Nanobody variants against a DUF1364 domain-containing protein

Our target is a DUF1364 domain-containing protein, with this sequence: MEVSVKSIYRSAKWLAAVRQLDCCVLCRRWGVQAAHRNEDKGMGLKVDDSLTAALCVDCHHAIDNGSELTREERRALMDRAIVLTLRELTRRGLVVPK

The starting nanobody has this sequence: EVQLVESGGGLVQPGGSLRLSCAASGFYFQLFDMYWVRQAPGKGLEWVSEIDNAGITTKYPQSVRGRFTISRDNAKNTLYLQMNSLRPEDTAVYYCAKSRFISPFSSGGRDFDVRGQGTLVTVSS

This is the structural model for those sequences.
């Protein structure tokens, strides 16, 4: 039995739920964007929509483009942000298992 | 270039209050834990307060607990110290300091850099 693992999870509803969070999960500044995890991106490819974080513009910029941060620091910030976003989404009932 | 500029010091009578400010630039302020430290005349640096990057967790030594309140505004890149019930032994130059590493990589110690000129607080009758 062979299972396809090539599908990328895409959900406009998931991204909308992330955008409904008020405050940045890293620094608590009000106003968030849904930021995708960069580590799995290629040119023209999207990362699963579930691998997103509610980040303010400044934290999003720091993770994507922060020249003062190492690659390891940026990766750690993003992964922590995704974990915190999932926790907040479930605490608010925006994402639930079927 | 990291810059930390302290302000708000002055002469105050015992029992008075002051609010110190620290304007930060040259780094992602919102990602770093921040500290207030002070240096009394002829003494070494003494840690006075600590706040995490998000402004949720604060810590104080017993000498100031209940009298001083650290806070931050990540939208304005500004750190604050509200000092109430001031005593003559609070007389010192006060400095803000940033952690050496971003919050997830902090070593758990008070590993900080002092960069500014400080602001003088004098508590005297």
């Amino acid at each position: 039995m062979e299972v396809s693992v090539k599908s990328i999870y895409r959900s406009a509803k998931w991204l909308a739920a992330v955008r409904q969070l008020d405050c940045c999960v890293l620094c608590r500044r009000w106003g968030v964007q849904a930021a995708h995890r960069n580590e799995d991106k290629g040119m023209g490819l999207k990362v699963d929509d579930s691998l997103t974080a509610a980040l303010c513009v400044d934290c999003h910029h720091a993770i994507d483009n922060g020249s003062e941060l190492t690659r390891e620091e940026r990766r750690a910030l993003m992964d922590r942000a995704i974990v915190l976003t999932l926790r907040e989404l479930t605490r608010r009932g925006l994402v639930v298992p079927k | 270039e990291v810059q930390l500029v302290e302000s708000g010091g002055g002469l105050v009578q015992p029992g008075g209050s002051l609010r110190l400010s620290c304007a930060a630039s040259g780094f992602y302020f919102q990602l770093f834990d921040m500290y207030w430290v002070r240096q009394a005349p002829g003494k070494g640096l003494e840690w006075v307060s600590e706040i995490d990057n998000a402004g949720i967790t604060t810590k104080y030594p017993q000498s100031v607990r209940g009298r001083f309140t650290i806070s931050r505004d990540n939208a304005k890149n500004t750190l604050y110290l509200q000092m109430n019930s001031l005593r003559p032994e609070d007389t010192a130059v006060y400095y803000c300091a940033k952690s050496r590493f971003i919050s997830p990589f902090s070593s758990g110690g008070r590993d900080f850099d002092v960069r500014g000129q400080g602001t003088l607080v004098t508590v005297s009758s």

Every structure and outcome here is a computed prediction, and none rests on a measured affinity.

We begin with Q30H in the nanobody's CDR1, where Gln30 rests against Cys27 and Cys59 of the target. This design ranks far worse than the starting sequence. It cannot be placed on the target with confidence, so we can only suppose that a rigid ring fits less easily here than a flexible amide. The start remains our parent sequence, the best so far and the one we mutate next.

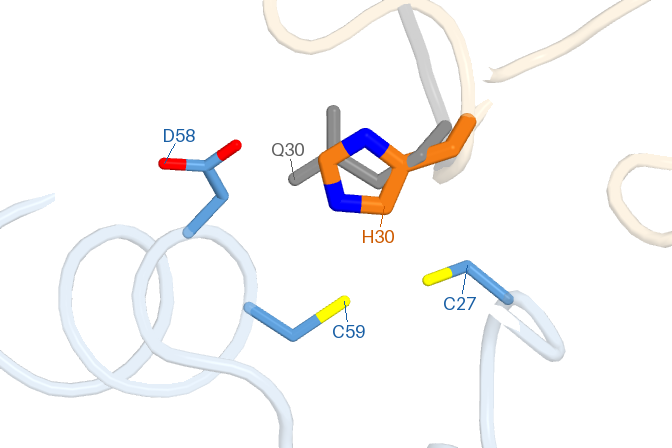
Q30H is shown near target Cys27, Asp58 and Cys59, with the old side chain gray, the new one orange and target residues blue. The close-ups each come from a single predicted structure, whose polar contacts are dashed; a bond that most other predictions lack is treated as absent in the text.

Now take Q30Y together with I102V. Gln30 sits against those same cysteines, while Ile102, in CDR3, meets the target's helical residues Glu73 and Leu77. The result is a large predicted loss. No reliable complex emerges, and we cannot divide the blame between the added ring and the shortened side chain.

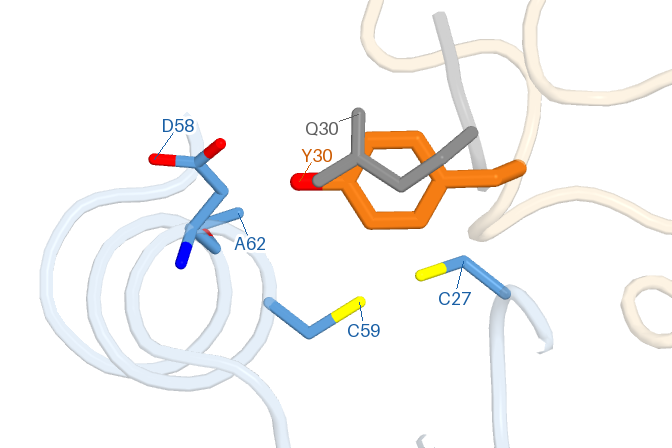
Q30Y appears beside target Cys27, Asp58, Cys59 and Ala62.

Y28N replaces a CDR1 tyrosine that lies across target Ala62, Gly66, Glu68 and Leu69. The mutation is predicted to be severely damaging. The nanobody's position becomes uncertain, plausibly because a small, polar asparagine cannot cover the surface that the aromatic ring spans.

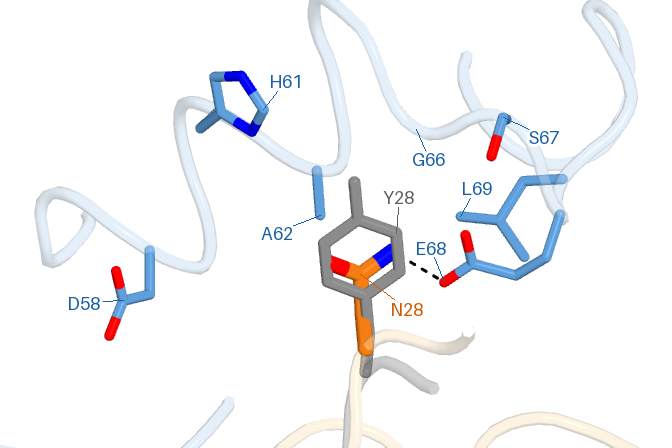
Y28N is shown among target residues including Ala62, Gly66, Glu68 and Leu69.

The next design combines G26S and F32Y, at CDR1 positions that have no consistent contact with the target. It outperforms the parent sequence in silico, and both mutations are carried forward. Ser26 just grazes target Glu68, and Tyr32 forms a hydrogen bond to it. Tyrosine adds a hydroxyl to the phenylalanine ring, a natural donor for a carboxylate. That may explain the gain, although neither mutation is tested alone.

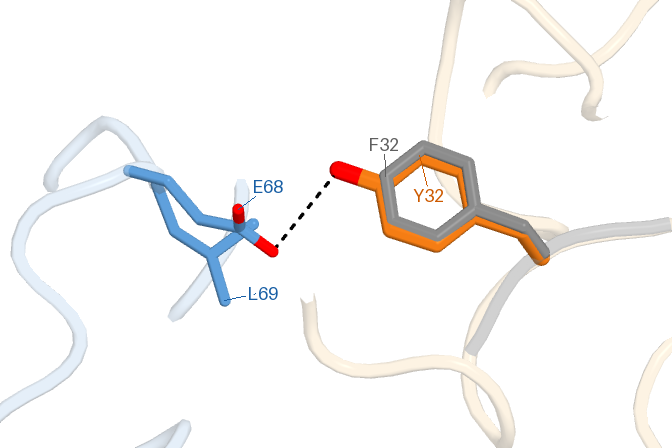
F32Y is drawn with target Glu68 and Leu69.

On this new parent sequence we try I102V by itself, trimming the isoleucine that touches target Glu73 and Leu77. The predicted effect is negative. Valine still reaches both residues, while the nanobody's framework Ala75 loses contact with target Arg29. Having one carbon fewer may loosen the fit against the helix, but the local contacts do not explain the loss.

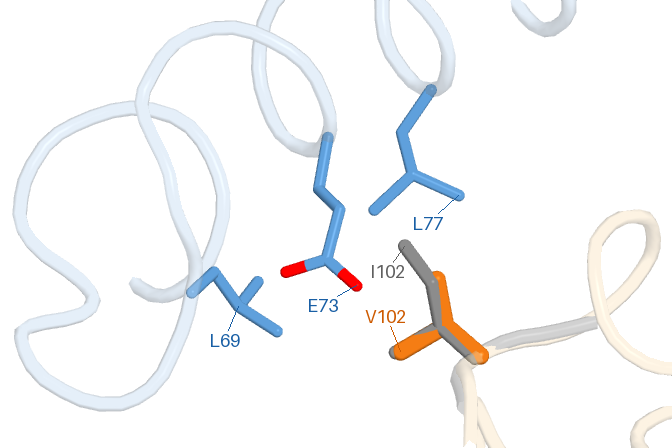
I102V is seen next to target Leu69, Glu73 and Leu77.

Next, Q30H is paired with P104V. In the parent sequence, Gln30 contacts target Cys27 and Cys59, and Pro104 in CDR3 contacts target Leu77. The pair is predicted to be tolerated, ranking about the same, and is not kept. His30 retains only target Cys27, whereas Val104 meets target Leu26, Arg80 and Leu84 and hydrogen bonds to that arginine through its backbone. Elsewhere, the nanobody's Tyr28 and Phe105 gain contacts while its Leu31, Ala54 and Asn74 lose some. Valine may be offsetting a cost of histidine, or the inherited CDR1 mutations may cushion it.

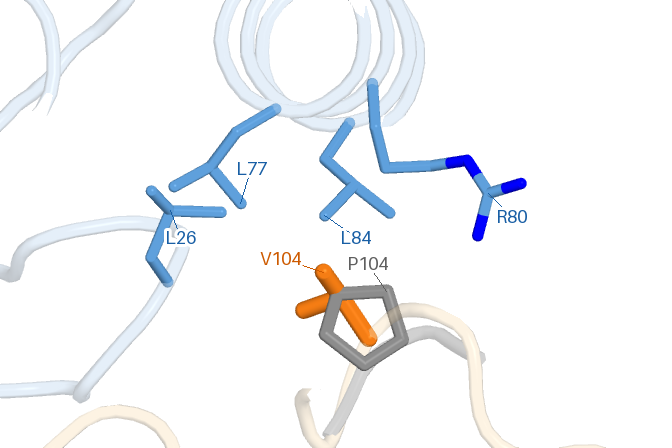
P104V is shown with target Leu26, Leu77, Arg80 and Leu84, the old binder overlaid on the new pose.

One residue along, F105L changes a phenylalanine that leans on target Glu72, Glu73 and Ala76. This mutation is predicted to be advantageous, and it joins the parent sequence. Leu105 lies against target Glu73, Ala76 and Leu77. Meanwhile, the nanobody's Gln30 gains a hydrogen bond to the backbone of target Asp58, and Pro104 reaches target Leu26. Perhaps removing the bulky ring lets the nanobody settle more comfortably against the helix.

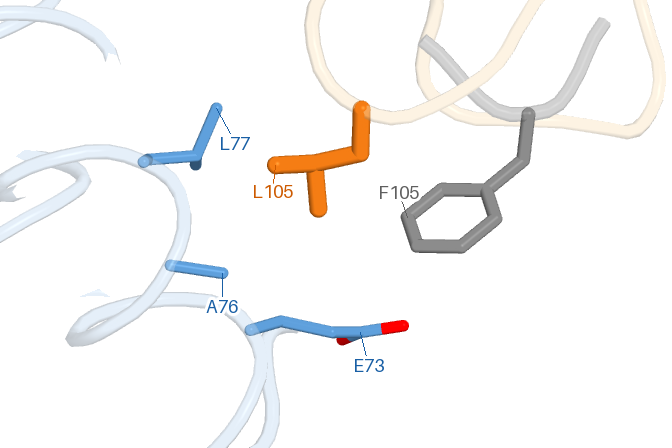
F105L appears with target Glu73, Ala76 and Leu77, the old binder superimposed on the new pose.

What about L105N, which puts a polar amide in place of the leucine touching target Glu73, Ala76 and Leu77? The predicted effect is neutral, so leucine stays. Asn105 has no stable partner, the contacts just gained by Gln30 and Pro104 disappear, and Tyr28 lets go of target Leu69. Since the ranking survives all this, the earlier gain probably owes more to removing phenylalanine than to leucine's own packing.

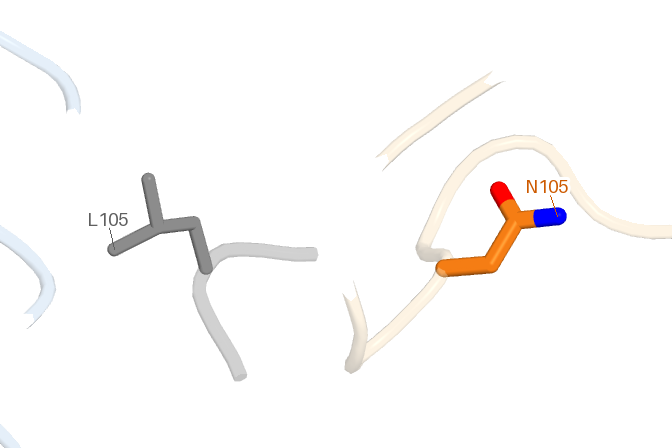
L105N is shown with the old binder laid over the new pose and no target residue near enough to draw.

Back in CDR1, we combine F27D and Q30L. Phe27 only brushes target Glu68, while Gln30 touches the target's Cys27 and Cys59 and hydrogen bonds to its Asp58 backbone. This design underperforms badly in silico. It has no dependable binding geometry. Aspartate could repel the nearby glutamate or unsettle its own loop, and a leucine side chain cannot hydrogen bond, so either mutation might contribute.

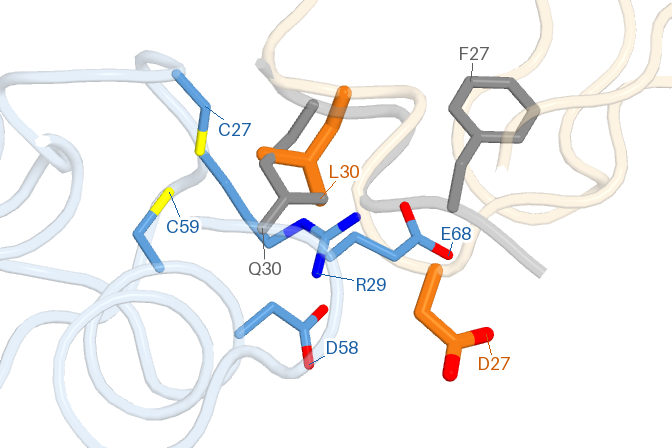
Q30L and F27D are drawn with target Cys27, Arg29, Asp58, Cys59 and Glu68.

Y28M and I102Y alter two loops at once. At this point Tyr28 covers target Ala62, Gly66 and Leu69, and Ile102 contacts target Glu73. The predicted effect is strongly negative. Without a trustworthy complex to inspect, we can only suggest that methionine lacks the broad face of a ring, or that tyrosine crowds the helix at position 102.

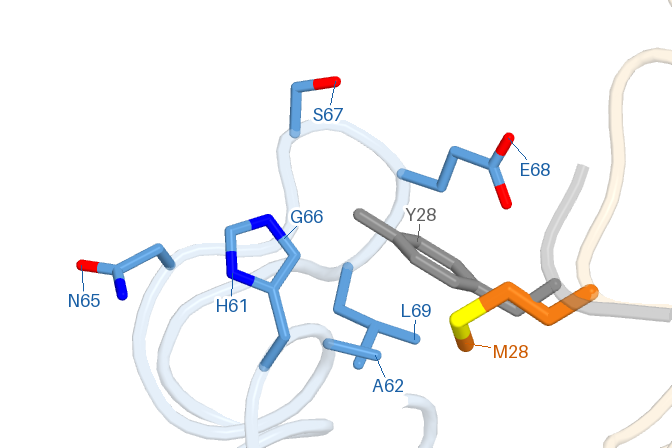
Y28M is shown with target residues including His61, Ala62, Gly66 and Leu69.

Consider now Y28Q with I56E. The tyrosine occupies that same patch, and Ile56, in CDR2, lies against target Arg28. The design ranks far below the parent sequence. Gln28 keeps its packing only with target Ala62, though its backbone hydrogen bonds to target Glu68. Glu56 stays against the arginine and adds a salt bridge, while the nanobody's Gln30, Pro104 and Leu105 all lose contacts. The missing aromatic ring is a likely cause, given Y28N, and an attractive charge pair is not enough to rescue this design.

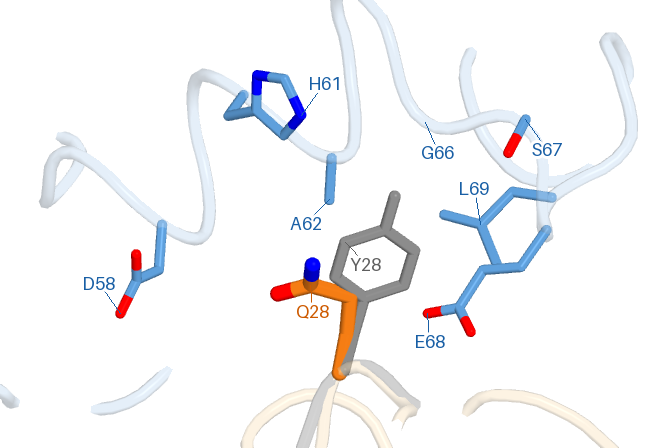
Y28Q appears among target residues including Ala62, Gly66, Glu68 and Leu69.

Here is Q30L alone, replacing the glutamine that touches both target cysteines and the backbone of target Asp58. We get a predicted loss. Leu30 fits against target Cys27, Asp58 and Cys59, but the hydrogen bond is gone. So are the bond from framework Asn74 to the target Cys27 backbone and the contact between Leu105 and target Glu73. It seems that a nonpolar group of similar size cannot stand in for the amide.

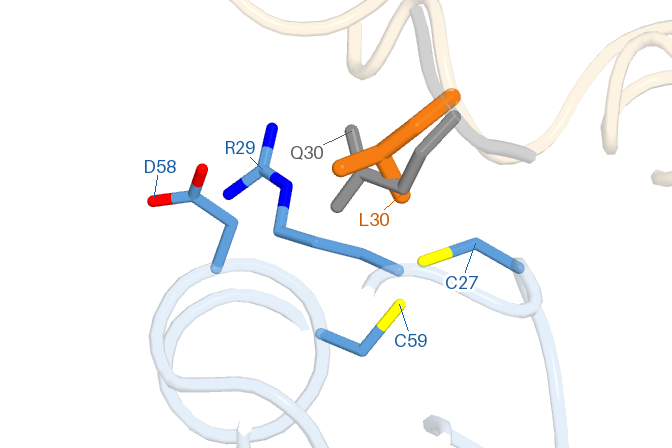
Q30L is seen beside target Cys27, Arg29, Asp58 and Cys59.

We turn to F27H with N53L. Phe27 has only a glancing contact with target Glu68, and Asn53, in CDR2, hydrogen bonds to the backbone of target Leu26. Together they are predicted to be highly damaging. No convincing placement is found. Losing the asparagine's hydrogen bond is a reasonable explanation, but the nanobody's Phe27 may also help to shape CDR1.

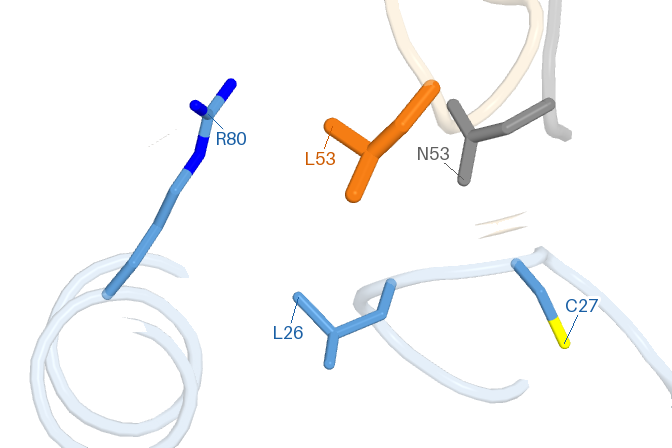
N53L is drawn near target Leu26, Cys27 and Arg80.

A54F and P104M both enlarge side chains. Ala54, in CDR2, sits against target Cys27 and Arg28, and Pro104 against target Leu26 and Leu77. This combination ranks worse. Phe54 adds target Leu26 to the alanine's partners, and Met104 touches target Leu26 and Leu84, with a backbone hydrogen bond to target Arg80. However, the nanobody's Gln30 and Asn74 lose their bonds to the target backbone. The added bulk may shift the nanobody out of its best fit.

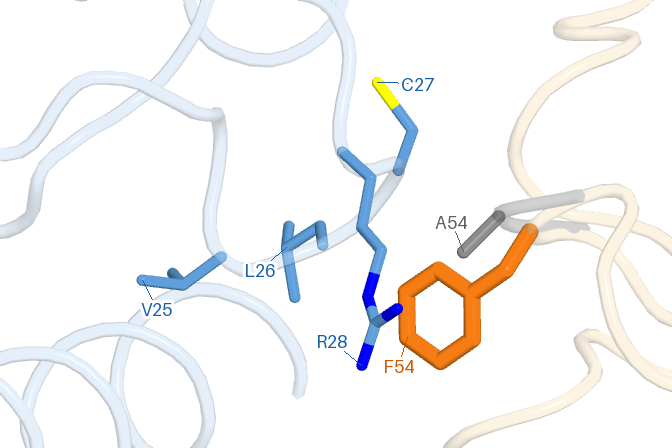
A54F is shown alongside target Val25, Leu26, Cys27 and Arg28.

With A54Y and P104Y, tyrosines replace the same alanine, next to target Cys27 and Arg28, and the same proline, next to target Leu26 and Leu77. The predicted loss is large. The arrangement of the complex is uncertain, which would fit with limited room at one or both positions.

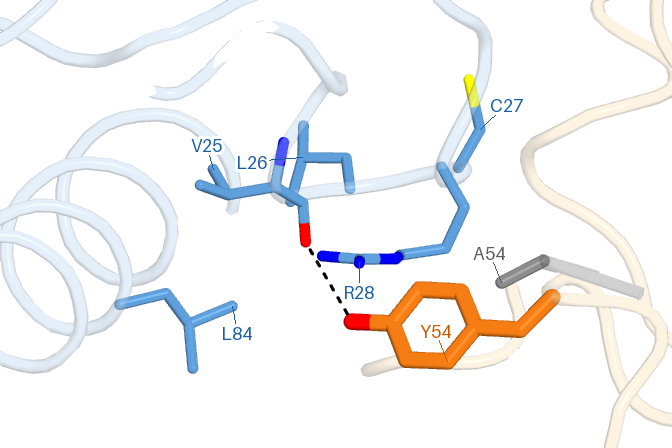
A54Y appears with target Val25, Leu26, Cys27, Arg28 and Leu84.

Now we pair Y28W with P104V. Tyr28 spans target Ala62, Gly66 and Leu69, and Pro104 touches target Leu26 and Leu77. The design ranks better and becomes the parent sequence. Trp28 keeps the tyrosine's partners, extends to target His61 and hydrogen bonds to target Glu68, while Val104 nestles against target Leu26 and Arg80. The gain comes even though Gln30 and Asn74 lose their hydrogen bonds and Leu105 leaves target Glu73, so those contacts appear dispensable. A broad indole ring probably suits the shallow surface offered by alanine and glycine, and a compact valine may suit the leucine and the arginine's nonpolar stem. We cannot credit either mutation separately.

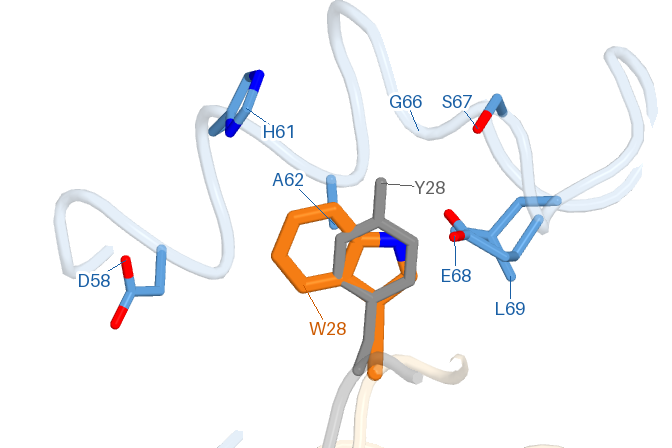
Y28W is drawn with target residues including His61, Ala62, Gly66, Glu68 and Leu69.

From there we make Q30F and L105E, where Gln30 contacts target Cys27 and Cys59 and Leu105 contacts target Ala76 and Leu77. The design underperforms by a wide margin in silico. It yields no credible complex. Phenylalanine may be too bulky beside the cysteines, and glutamate may be unwelcome near a helix that carries the target's Glu73.

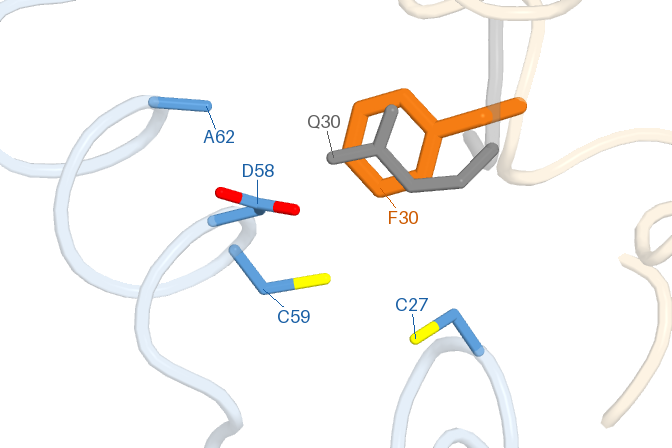
Q30F is seen with target Cys27, Asp58, Cys59 and Ala62.

Q30K with L105V changes the same glutamine beside the target's cysteines and the same leucine on the target's Ala76 and Leu77. The predicted effect is sharply negative. Again the nanobody has no well-defined position. Lysine may bring a charge into a site that prefers a neutral amide. Because position 105 tolerates asparagine in an earlier design, suspicion falls more on Q30K, though valine is not cleared.

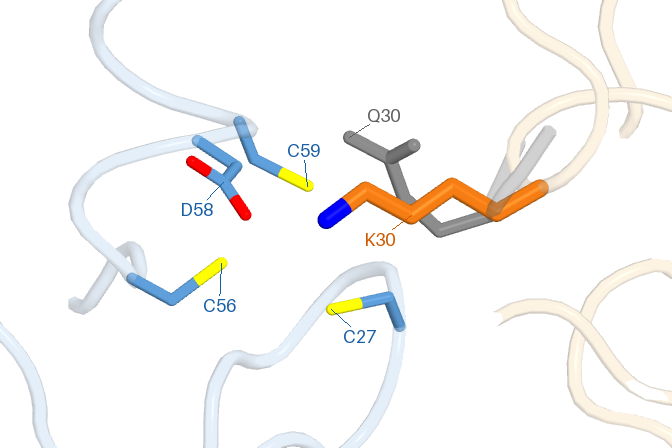
Q30K is shown near target Cys27, Cys56, Asp58 and Cys59.

The best design overall therefore carries G26S, Y28W, F32Y, P104V and F105L. It ranks far better than the start, and its interface is predicted with moderate confidence. Here is its sequence: EVQLVESGGGLVQPGGSLRLSCAASSFWFQLYDMYWVRQAPGKGLEWVSEIDNAGITTKYPQSVRGRFTISRDNAKNTLYLQMNSLRPEDTAVYYCAKSRFISVLSSGGRDFDVRGQGTLVTVSS

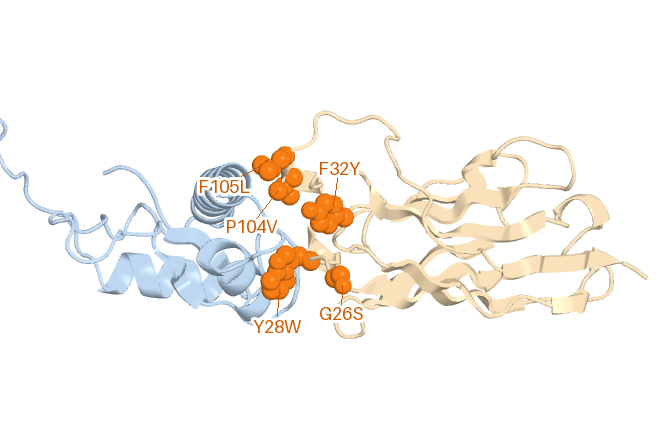
The whole final complex has the target in pale blue and the binder in pale orange, with side chains that differ from the start as orange spheres.

So what does this target want from a binder? In CDR1, the predictions favor a large aromatic residue at position 28, lying over target His61, Ala62, Gly66 and Leu69. They also favor polar partners near target Glu68, as suggested by the joint gain from Ser26 and Tyr32. At position 30 they prefer glutamine against target Cys27 and Cys59, and no design that replaces it ranks better. In CDR2, they favor keeping Asn53 for its hydrogen bond to the target Leu26 backbone, with a small Ala54 and a nonpolar Ile56 beside target Arg28, although these positions are only tested in combination.

In CDR3, the predictions favor moderately sized aliphatic side chains: isoleucine at 102 against target Glu73 and Leu77, valine at 104 against target Leu26 and Arg80, and leucine at 105 against target Ala76 and Leu77, where asparagine also serves. They argue against removing the ring at 28 or shortening Ile102 and, less certainly, against replacing Phe27, putting charge or a large ring at 30, or adding bulk at 54 and 104 together. An extra contact, even a salt bridge, does not by itself promise a predicted gain.